# Reading a binding face: a minibinder against a CinA C-terminal domain protein

The target is a CinA C-terminal domain-containing protein from Penicillium, and the sequence here may be one domain of it.

Target sequence: MTPVINYTPRSTESAYQIACEVIHLLKESGETLAVSESLTGGGLMSTITSVEGCSSVFRGGVVSYATPIKQHLLQVDGDLIAEHGVIHADVAAQMAIGARAITTQHDMTLTSWGIGTTGVAGPDPQDGKPVGMVFIGIASSRGGKRFGPFHFPGSRERVREATIVEALYLLRQEVVKAR

The site is a mixed surface. Helices supply L74, D79, D90, A93, Q94, I97, G98, R100 and A101; strands supply S140, G143, G144 and R146; loops supply Q75, V76, D77, T104, H106, M108, L110 and S141. It therefore offers greasy patches, acidic spots and basic ones close together.

The binder is a minibinder of 73 residues.

Starting binder: MRRRRAKARLLEIHKMRNKFMVIIELDGRKFPKRVKSNDDSDKLNAVVKLNVDGKIYIIEFEGDKIRAEVEEE

Modelled complex:
Amino acid sequence: MTPVINYTPRSTESAYQIACEVIHLLKESGETLAVSESLTGGGLMSTITSVEGCSSVFRGGVVSYATPIKQHLLQVDGDLIAEHGVIHADVAAQMAIGARAITTQHDMTLTSWGIGTTGVAGPDPQDGKPVGMVFIGIASSRGGKRFGPFHFPGSRERVREATIVEALYLLRQEVVKAR
Amino acid sequence: MRRRRAKARLLEIHKMRNKFMVIIELDGRKFPKRVKSNDDSDKLNAVVKLNVDGKIYIIEFEGDKIRAEVEEE
């Protein structure tokens, strides 16, 4: 019997609607954003870039799909991954921190915010973790915050979509709190 | 092989479990780095090497201070 953790959507807002508000808030404060994705495969960044005027805020990111990309580009702890796998709260937080650093190049100011997404989209479990188990990291100059585990129901596509919505929701929450 | 002092800044330091995650600036470029401390203190004390475009940076952390040298071809 699979334990059922009732997932209730936090909001009726679409990912696009939340992204619009996040971009607006960050524009107002002169802040910037970077993203590192795994299970969401670029969908989070695609949603962000669909917002007109995002280029003054969104600097870019990486789809760190393979473990070596997380380890060597984003500097996620290799011992952590060896011990716990990539589906882990600290991995998501470190991905978010890494995204801020790698998008800050040359004489650019340090990227203000980072997002990291890692989890099991399915259809098969991964590293002993069930389909729909997701962690999200949100990083700022104060460090990386860890969110999860989330247990999103449904297909691979539904898990990815829910992760994108939740990541944007959490980012908005953190941006509002830091103002 | 020549060594010169490199411009280095420690921009952020975050203690994680048994290591540190840092964001460092070396000669105007910024990098994330995972660093294990040389001792058991709560301060980061370490020497690490980082290859940047074929140049080897030797980076010393002493608490919240950073110093670097670069070996050039």
């Amino acid at each position: 019997m699979t334990p059922v953790i009732n997932y209730t959507p936090r909001s009726t807002e679409s990912a696009y609607q939340i992204a619009c508000e996040v971009i607006h808030l960050l524009k107002e404060s002169g802040e910037t954003l970077a993203v590192s994705e795994s299970l969401t495969g670029g969908g989070l960044m695609s949603t962000i870039t669909s917002v007109e005027g995002c280029s003054s805020v969104f600097r870019g990111g990486v789809v760190s799909y393979a473990t070596p990309i997380k380890q060597h580009l984003l500097q996620v702890d290799g011992d952590l991954i060896a011990e716990h796998g990539v589906i882990h709260a600290d991995v998501a937080a470190q991905m978010a921190i890494g995204a801020r650093a790698i998008t800050t190049q040359h004489d650019m100011t340090l990227t203000s915010w980072g997002i990291g997404t890692t989890g099991v989209a399915g259809p098969d479990p991964q590293d002993g973790k069930p389909v729909g188990m997701v962690f999200i990291g949100i990083a700022s100059s104060r460090g990386g915050k860890r969110f999860g585990p989330f247990h999103f129901p449904g297909s691979r596509e539904r898990v990815r979509e829910a992760t994108i919505v939740e990541a944007l929701y959490l980012l908005r929450q953190e941006v509002v709190k830091a103002r | 092989m020549r060594r010169r002092r490199a411009k280095a800044r420690l921009l952020e330091i975050h203690k994680m479990r048994n290591k540190f995650m840092v964001i460092i600036e070396l000669d105007g470029r910024k990098f994330p780095k995972r660093v294990k401390s040389n001792d058991d203190s709560d301060k980061l004390n370490a020497v690490v090497k980082l290859n940047v475009d074929g140049k080897i940076y030797i980076i010393e952390f002493e608490g919240d201070k950073i110093r670097a040298e670069v070996e050039e071809e």

Every structure and every verdict below is computed; nothing has been measured in a lab. The model cannot settle on a way to dock the starting binder, so its first contacts are unknown. Each mutant is compared with the incumbent, the best design so far.

## Strand 4 and the end of strand 2

What happens if a basic residue on strand 4 turns acidic, K30E? With no settled docking, K30 has no known partner. The mutant is predicted to be a weaker binder, and the incumbent stays. E30 has no dependable contacts either, so the reversal of charge is plain but its effect at the interface can't be traced.

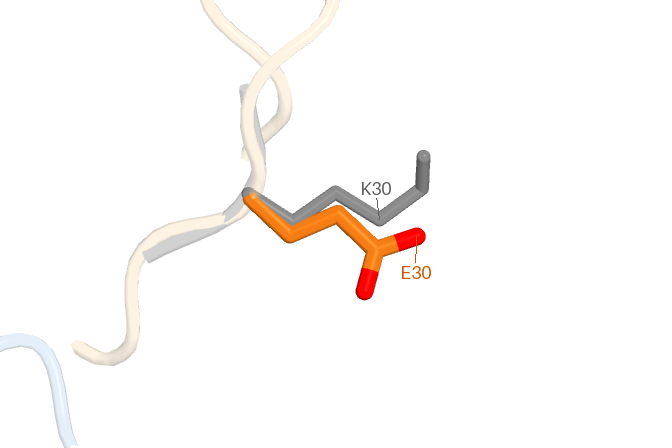
Close-up of K30E, old side chain gray and new one orange, with the old binder laid onto the new pose and no target residue near enough to draw. Dashes in these pictures mark polar contacts in a single prediction; the text follows the consensus of the predictions, so the two can differ.

Can an aromatic residue serve in the loop after strand 2? The mutation is R17Y, and R17 again has no known contacts. Predicted binding is essentially unchanged, so the incumbent stays. Y17 does find neighbours: it rests against the target's L80 and H84 and hydrogen-bonds to E83 and H84. Why these bring no gain is not clear from the contacts.

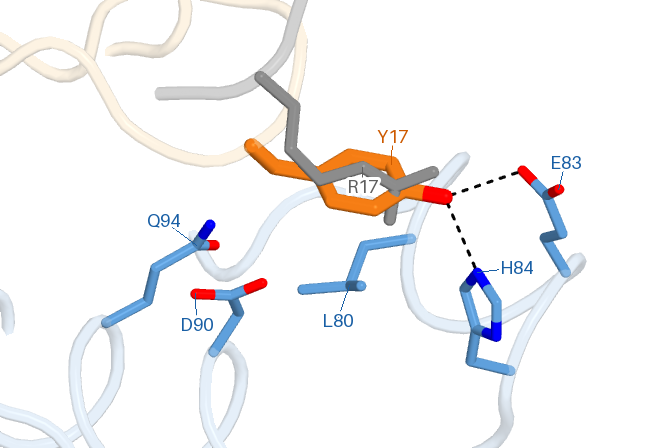
Close-up of R17Y, with target residues L80, E83, H84, D90 and Q94.

What does a ring do next door, at the end of strand 2? M16F replaces a flexible, greasy side chain whose partners are unknown. The result is a predicted gain, and this mutant becomes the incumbent. F16 now lies against the target's D90, A93, Q94, I97 and R146. A likely reason is that a broad aromatic face suits the apolar surface of A93 and I97.

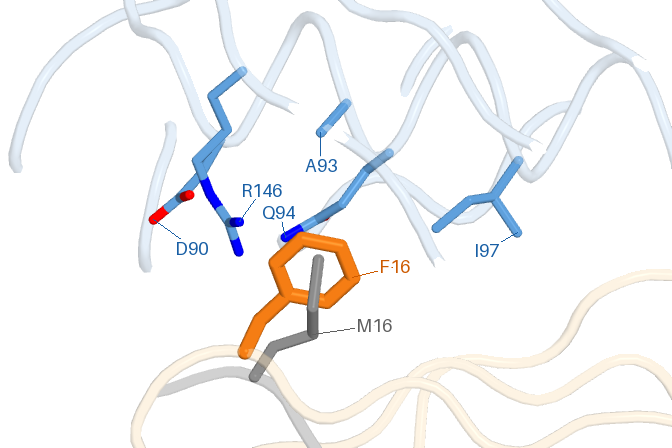
Close-up of M16F, with target residues D90, A93, Q94, I97 and R146.

With F16 in place, does the loop need a side chain at 17 at all? R17G removes an arginine that only grazes the target's H84 and D90. The mutant scores level with the incumbent, which is kept. G17 has no lasting contact, and the binder's R34 trades packing against Q75 for a hydrogen bond to it. Since R17 was doing little, losing it probably costs little.

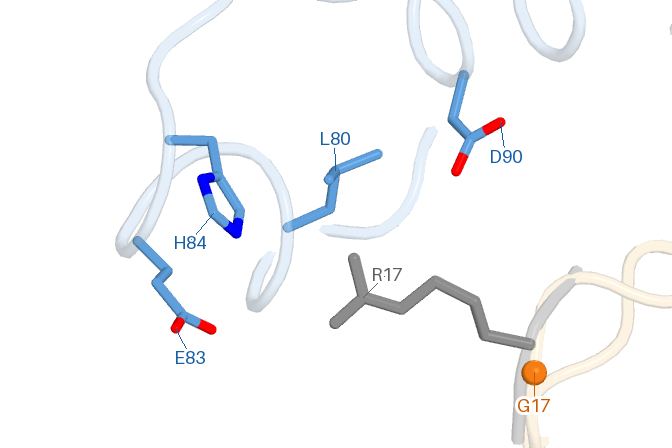
Close-up of R17G, with target residues L80, E83, H84 and D90.

## The G28 loop and the R100 corner

Is there room for a large greasy side chain in the loop between strands 3 and 4? G28L tests this where glycine makes only slight contact with the target's H106. The mutation is predicted to weaken binding greatly, and the incumbent stays. The docked arrangement is lost, so L28 has no contacts to read; its added bulk may be what this tight spot cannot take.

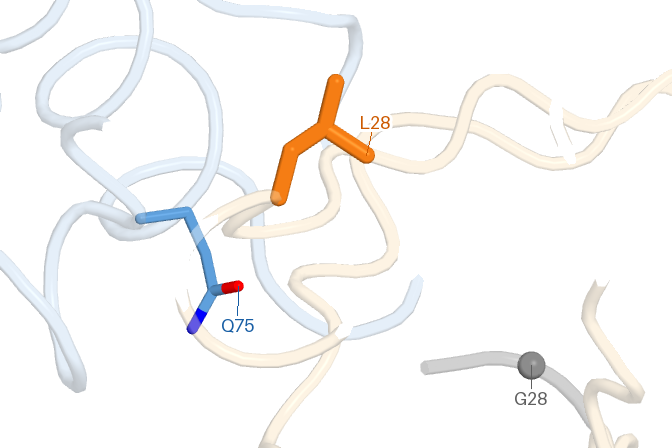
Close-up of G28L, with the variant laid onto the earlier design's pose and target residue Q75 drawn.

How much does a negative charge matter on strand 2? E12Q keeps the approximate size of the side chain but removes its charge. E12 forms a salt bridge with the target's R100 and packs against L110 and S141. The mutant is expected to be a weaker binder and is not carried forward. No reliable docking remains, plausibly because neutral glutamine cannot form that salt bridge.

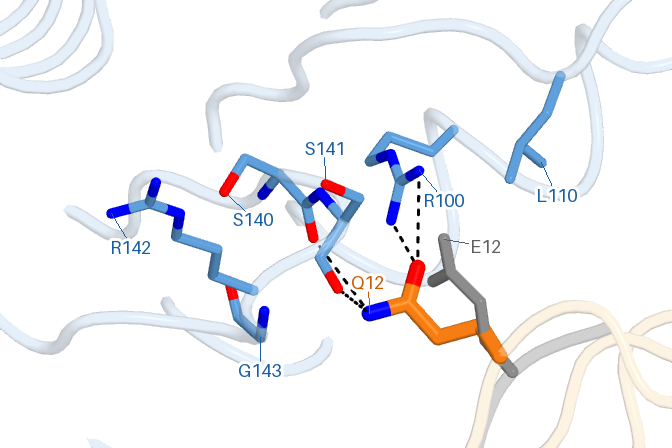
Close-up of E12Q, with target residues R100, L110, S140, S141, R142 and G143.

## The acidic edge and the Q75 surface

Does the acidic edge of the target require a lysine? K19N shortens and neutralizes a strand 3 residue that packs on D77 and forms salt bridges with D77 and D79. Predicted binding holds steady, and the incumbent stays. N19 keeps a hydrogen bond to D77. Elsewhere, K36 picks up a salt bridge with D79, while R34's side chain bonds to Q94 and to the backbone of Q75; H14 lets go of G143, and F16 of R146. The new polar contacts may offset the lost ones.

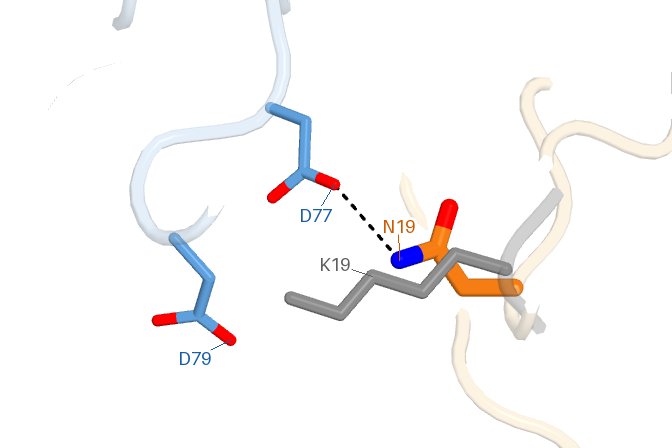
Close-up of K19N, with target residues D77 and D79.

Is a rigid proline the best fit on strand 4? P32A trims a residue that packs against the target's Q75, G98, A101 and I102. The mutant scores above the incumbent and replaces it, so the design now carries M16F and P32A. Oddly, A32 touches only Q75. R34's side chain gains a hydrogen bond to Q75 as its backbone loses one, I23 leaves A101, and K30 drops its bond to the backbone of H106. The contacts do not explain the improvement.

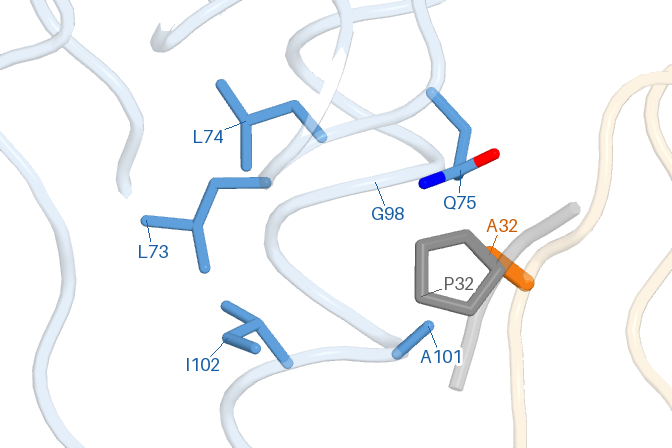
Close-up of P32A, with target residues L73, L74, Q75, G98, A101 and I102.

## The middle of strand 2 and the end of strand 4

Would a larger ring help in the middle of strand 2? H14Y enlarges a histidine that packs on the target's I97 and G143. Predicted binding is reduced, and the incumbent stays. Y14 keeps both neighbours and adds a hydrogen bond to R100, and R17 gains a salt bridge with E83. But F16 shifts towards D77 and L80, leaving A93, Q94 and I97. The extra size at 14 may disturb F16's better-matched position.

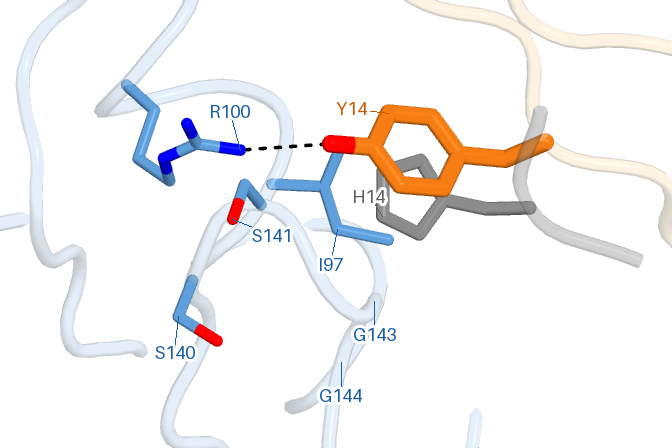
Close-up of H14Y, with target residues I97, R100, S140, S141, G143 and G144.

Can an aromatic residue replace arginine at the end of strand 4? In R34Y, the outgoing side chain hydrogen-bonds to Q75 and to the backbone of Q71. The mutation brings a predicted loss and is dropped. Y34 packs on D77 and Q94 and hydrogen-bonds to Q94, and K30 regains its bond to the backbone of H106. Meanwhile F16 gives up D90, A93 and R146, so the bulky ring may cost more than it brings.

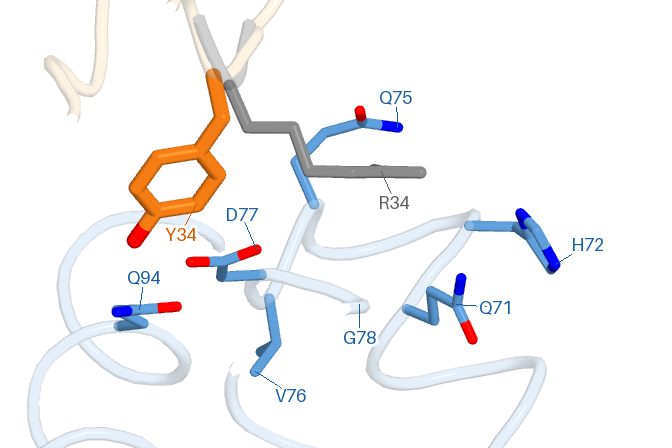
Close-up of R34Y, with target residues Q71, H72, Q75, V76, D77, G78 and Q94.

## The greasy patch, the R100 corner and the G28 loop

How much greasy bulk does strand 3 need? I23A cuts back an isoleucine that packs on the target's I97 and L110. The mutant scores far below the incumbent, which stays. The model no longer finds a dependable docking. Alanine is probably too small to cover this apolar patch.

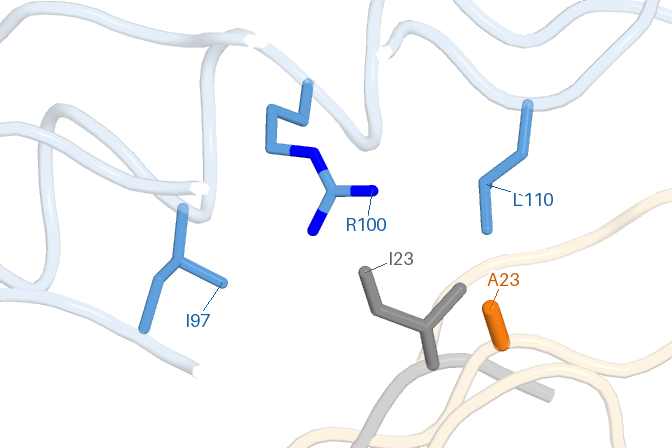
Close-up of I23A, with target residues I97, R100 and L110.

If glutamine is one test of position 12, what does a ring do there? E12H replaces the same glutamate, still in a salt bridge with R100 and packed on L110 and S141. A large predicted loss follows, and the incumbent stays. Again the docking falls apart. Histidine carries no negative charge to pair with R100, which fits the E12Q result too.

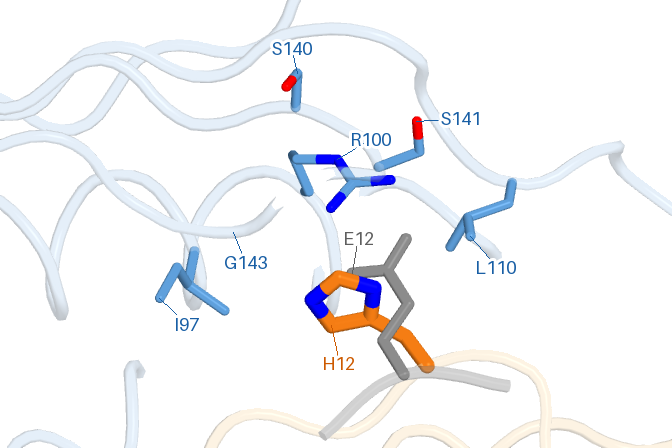
Close-up of E12H, with target residues I97, R100, L110, S140, S141 and G143.

Might a smaller, polar residue be accepted at 28? G28T revisits the glycine that just brushes H106. The mutation is predicted to weaken binding severely, and it is not kept. No settled docking survives to show where T28 would go. As leucine and threonine differ in polarity but both add bulk, size is the likelier problem.

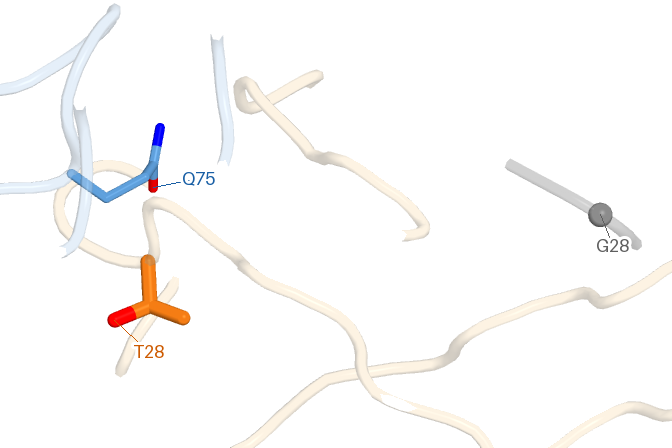
Close-up of G28T, with the variant laid onto the earlier design's pose and target residue Q75 drawn.

## The end of strand 4 and the loop beyond

What if position 34 becomes short and neutral but stays polar? R34N removes the arginine that hydrogen-bonds to Q75 and to the backbone of Q71. This mutant is expected to be a much stronger binder and becomes the incumbent, joining M16F and P32A. N34 hydrogen-bonds to Q94 and to the backbone of Q75, and packs on D77. Compact polarity seems to suit this spot better than a long charged chain or a large ring.

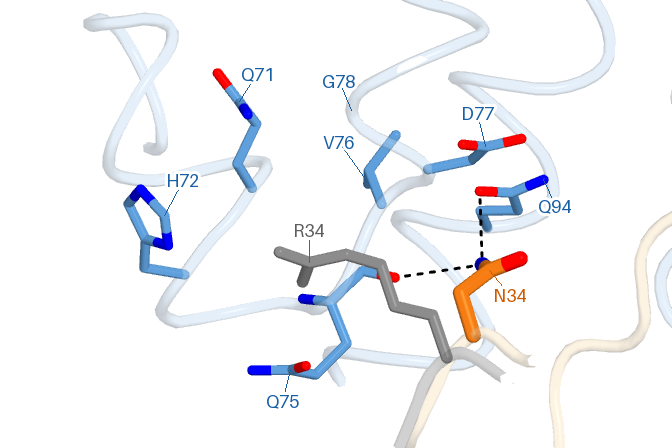
Close-up of R34N, with target residues Q71, H72, Q75, V76, D77, G78 and Q94.

Does a loop residue away from the target matter? D42I swaps an acidic side chain for a greasy one where D42 has no lasting contact. Predicted binding barely moves, and the incumbent stays. I42 touches nothing steadily either, though K30 now packs on L110. A position this remote probably has little direct influence.

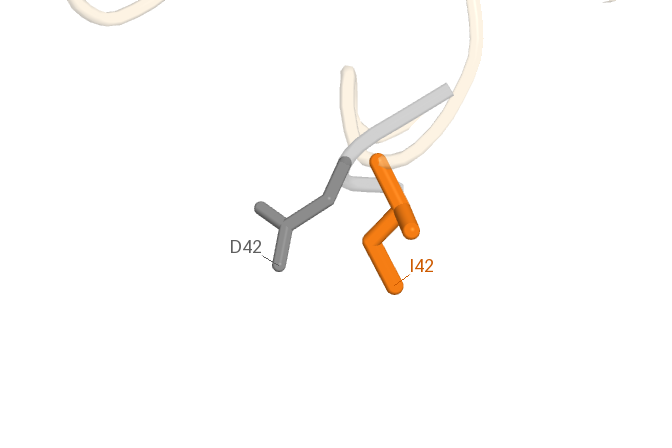
Close-up of D42I, with no target residue near enough to draw.

## Strand 2 against the helix

Could a long, charged side chain do the work of F16? F16K removes the ring from D90, A93, Q94, I97 and R146. The mutant is predicted to bind far more weakly, and the incumbent stays. K16 finds no stable partner, H14 leaves I97 and M21 leaves Q75, while E12 gains L110 and K30 the backbone of H106. A charged chain is probably a poor match for the apolar part of this surface.

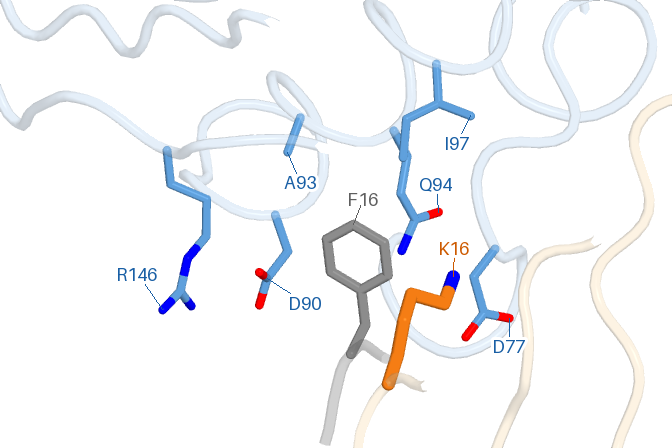
Close-up of F16K, with target residues D77, D90, A93, Q94, I97 and R146.

Is a small polar residue enough at position 14? H14S replaces the histidine that packs on I97 and G143. The mutant scores below the incumbent and is set aside. S14 only skims I97, G143 and G144, though L11 gains packing on L110. Serine is likely too small to fill the space.

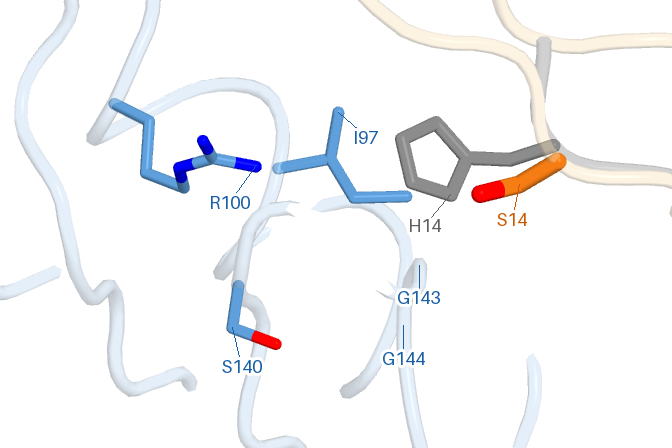
Close-up of H14S, with target residues I97, R100, S140, G143 and G144.

## What this target wants from a binder

The best design overall is the starting binder with M16F, P32A and R34N. It is predicted to bind far better than the start, and the model now docks it with confidence.

Final binder: MRRRRAKARLLEIHKFRNKFMVIIELDGRKFAKNVKSNDDSDKLNAVVKLNVDGKIYIIEFEGDKIRAEVEEE

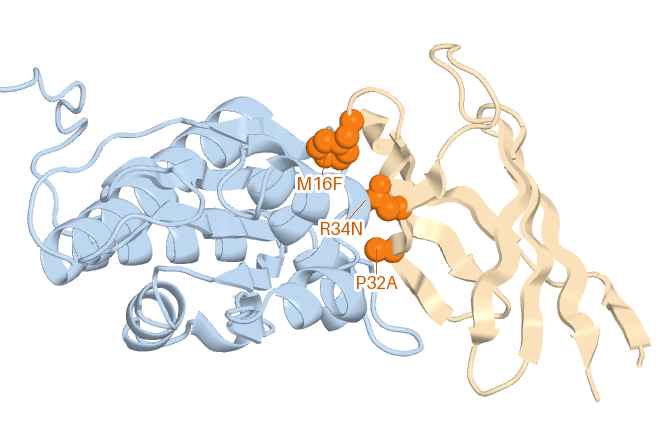
The whole final complex, target pale blue and binder pale orange, with the side chains that differ from the start as orange spheres.

The predictions favor a greasy core edged with matched polar groups. At 16 they favor an aromatic ring over methionine or lysine, set against A93 and I97. At 23 they favor isoleucine over alanine, to cover I97 and L110. Histidine at 14 fares better than either a larger tyrosine or a smaller serine.

Around that core, position 12 calls for a negative charge facing R100; neither glutamine nor histidine replaces it. Position 34 favors compact, neutral asparagine, near Q75, D77 and Q94, over arginine or tyrosine. At 19, lysine and asparagine score alike, so a polar link to D77 may be enough. Alanine beats proline at 32, for reasons the contacts leave open.

What to avoid is bulk at G28, where both replacements tried are predicted to be very costly, and an acidic residue at 30, where the final model has K30 packing on T104 and bonding to the backbone of M108. That second warning is weaker, because K30E was tried before any docking had settled. Positions 17 and 42 tolerate the changes tried, so they look like poor places to seek large gains.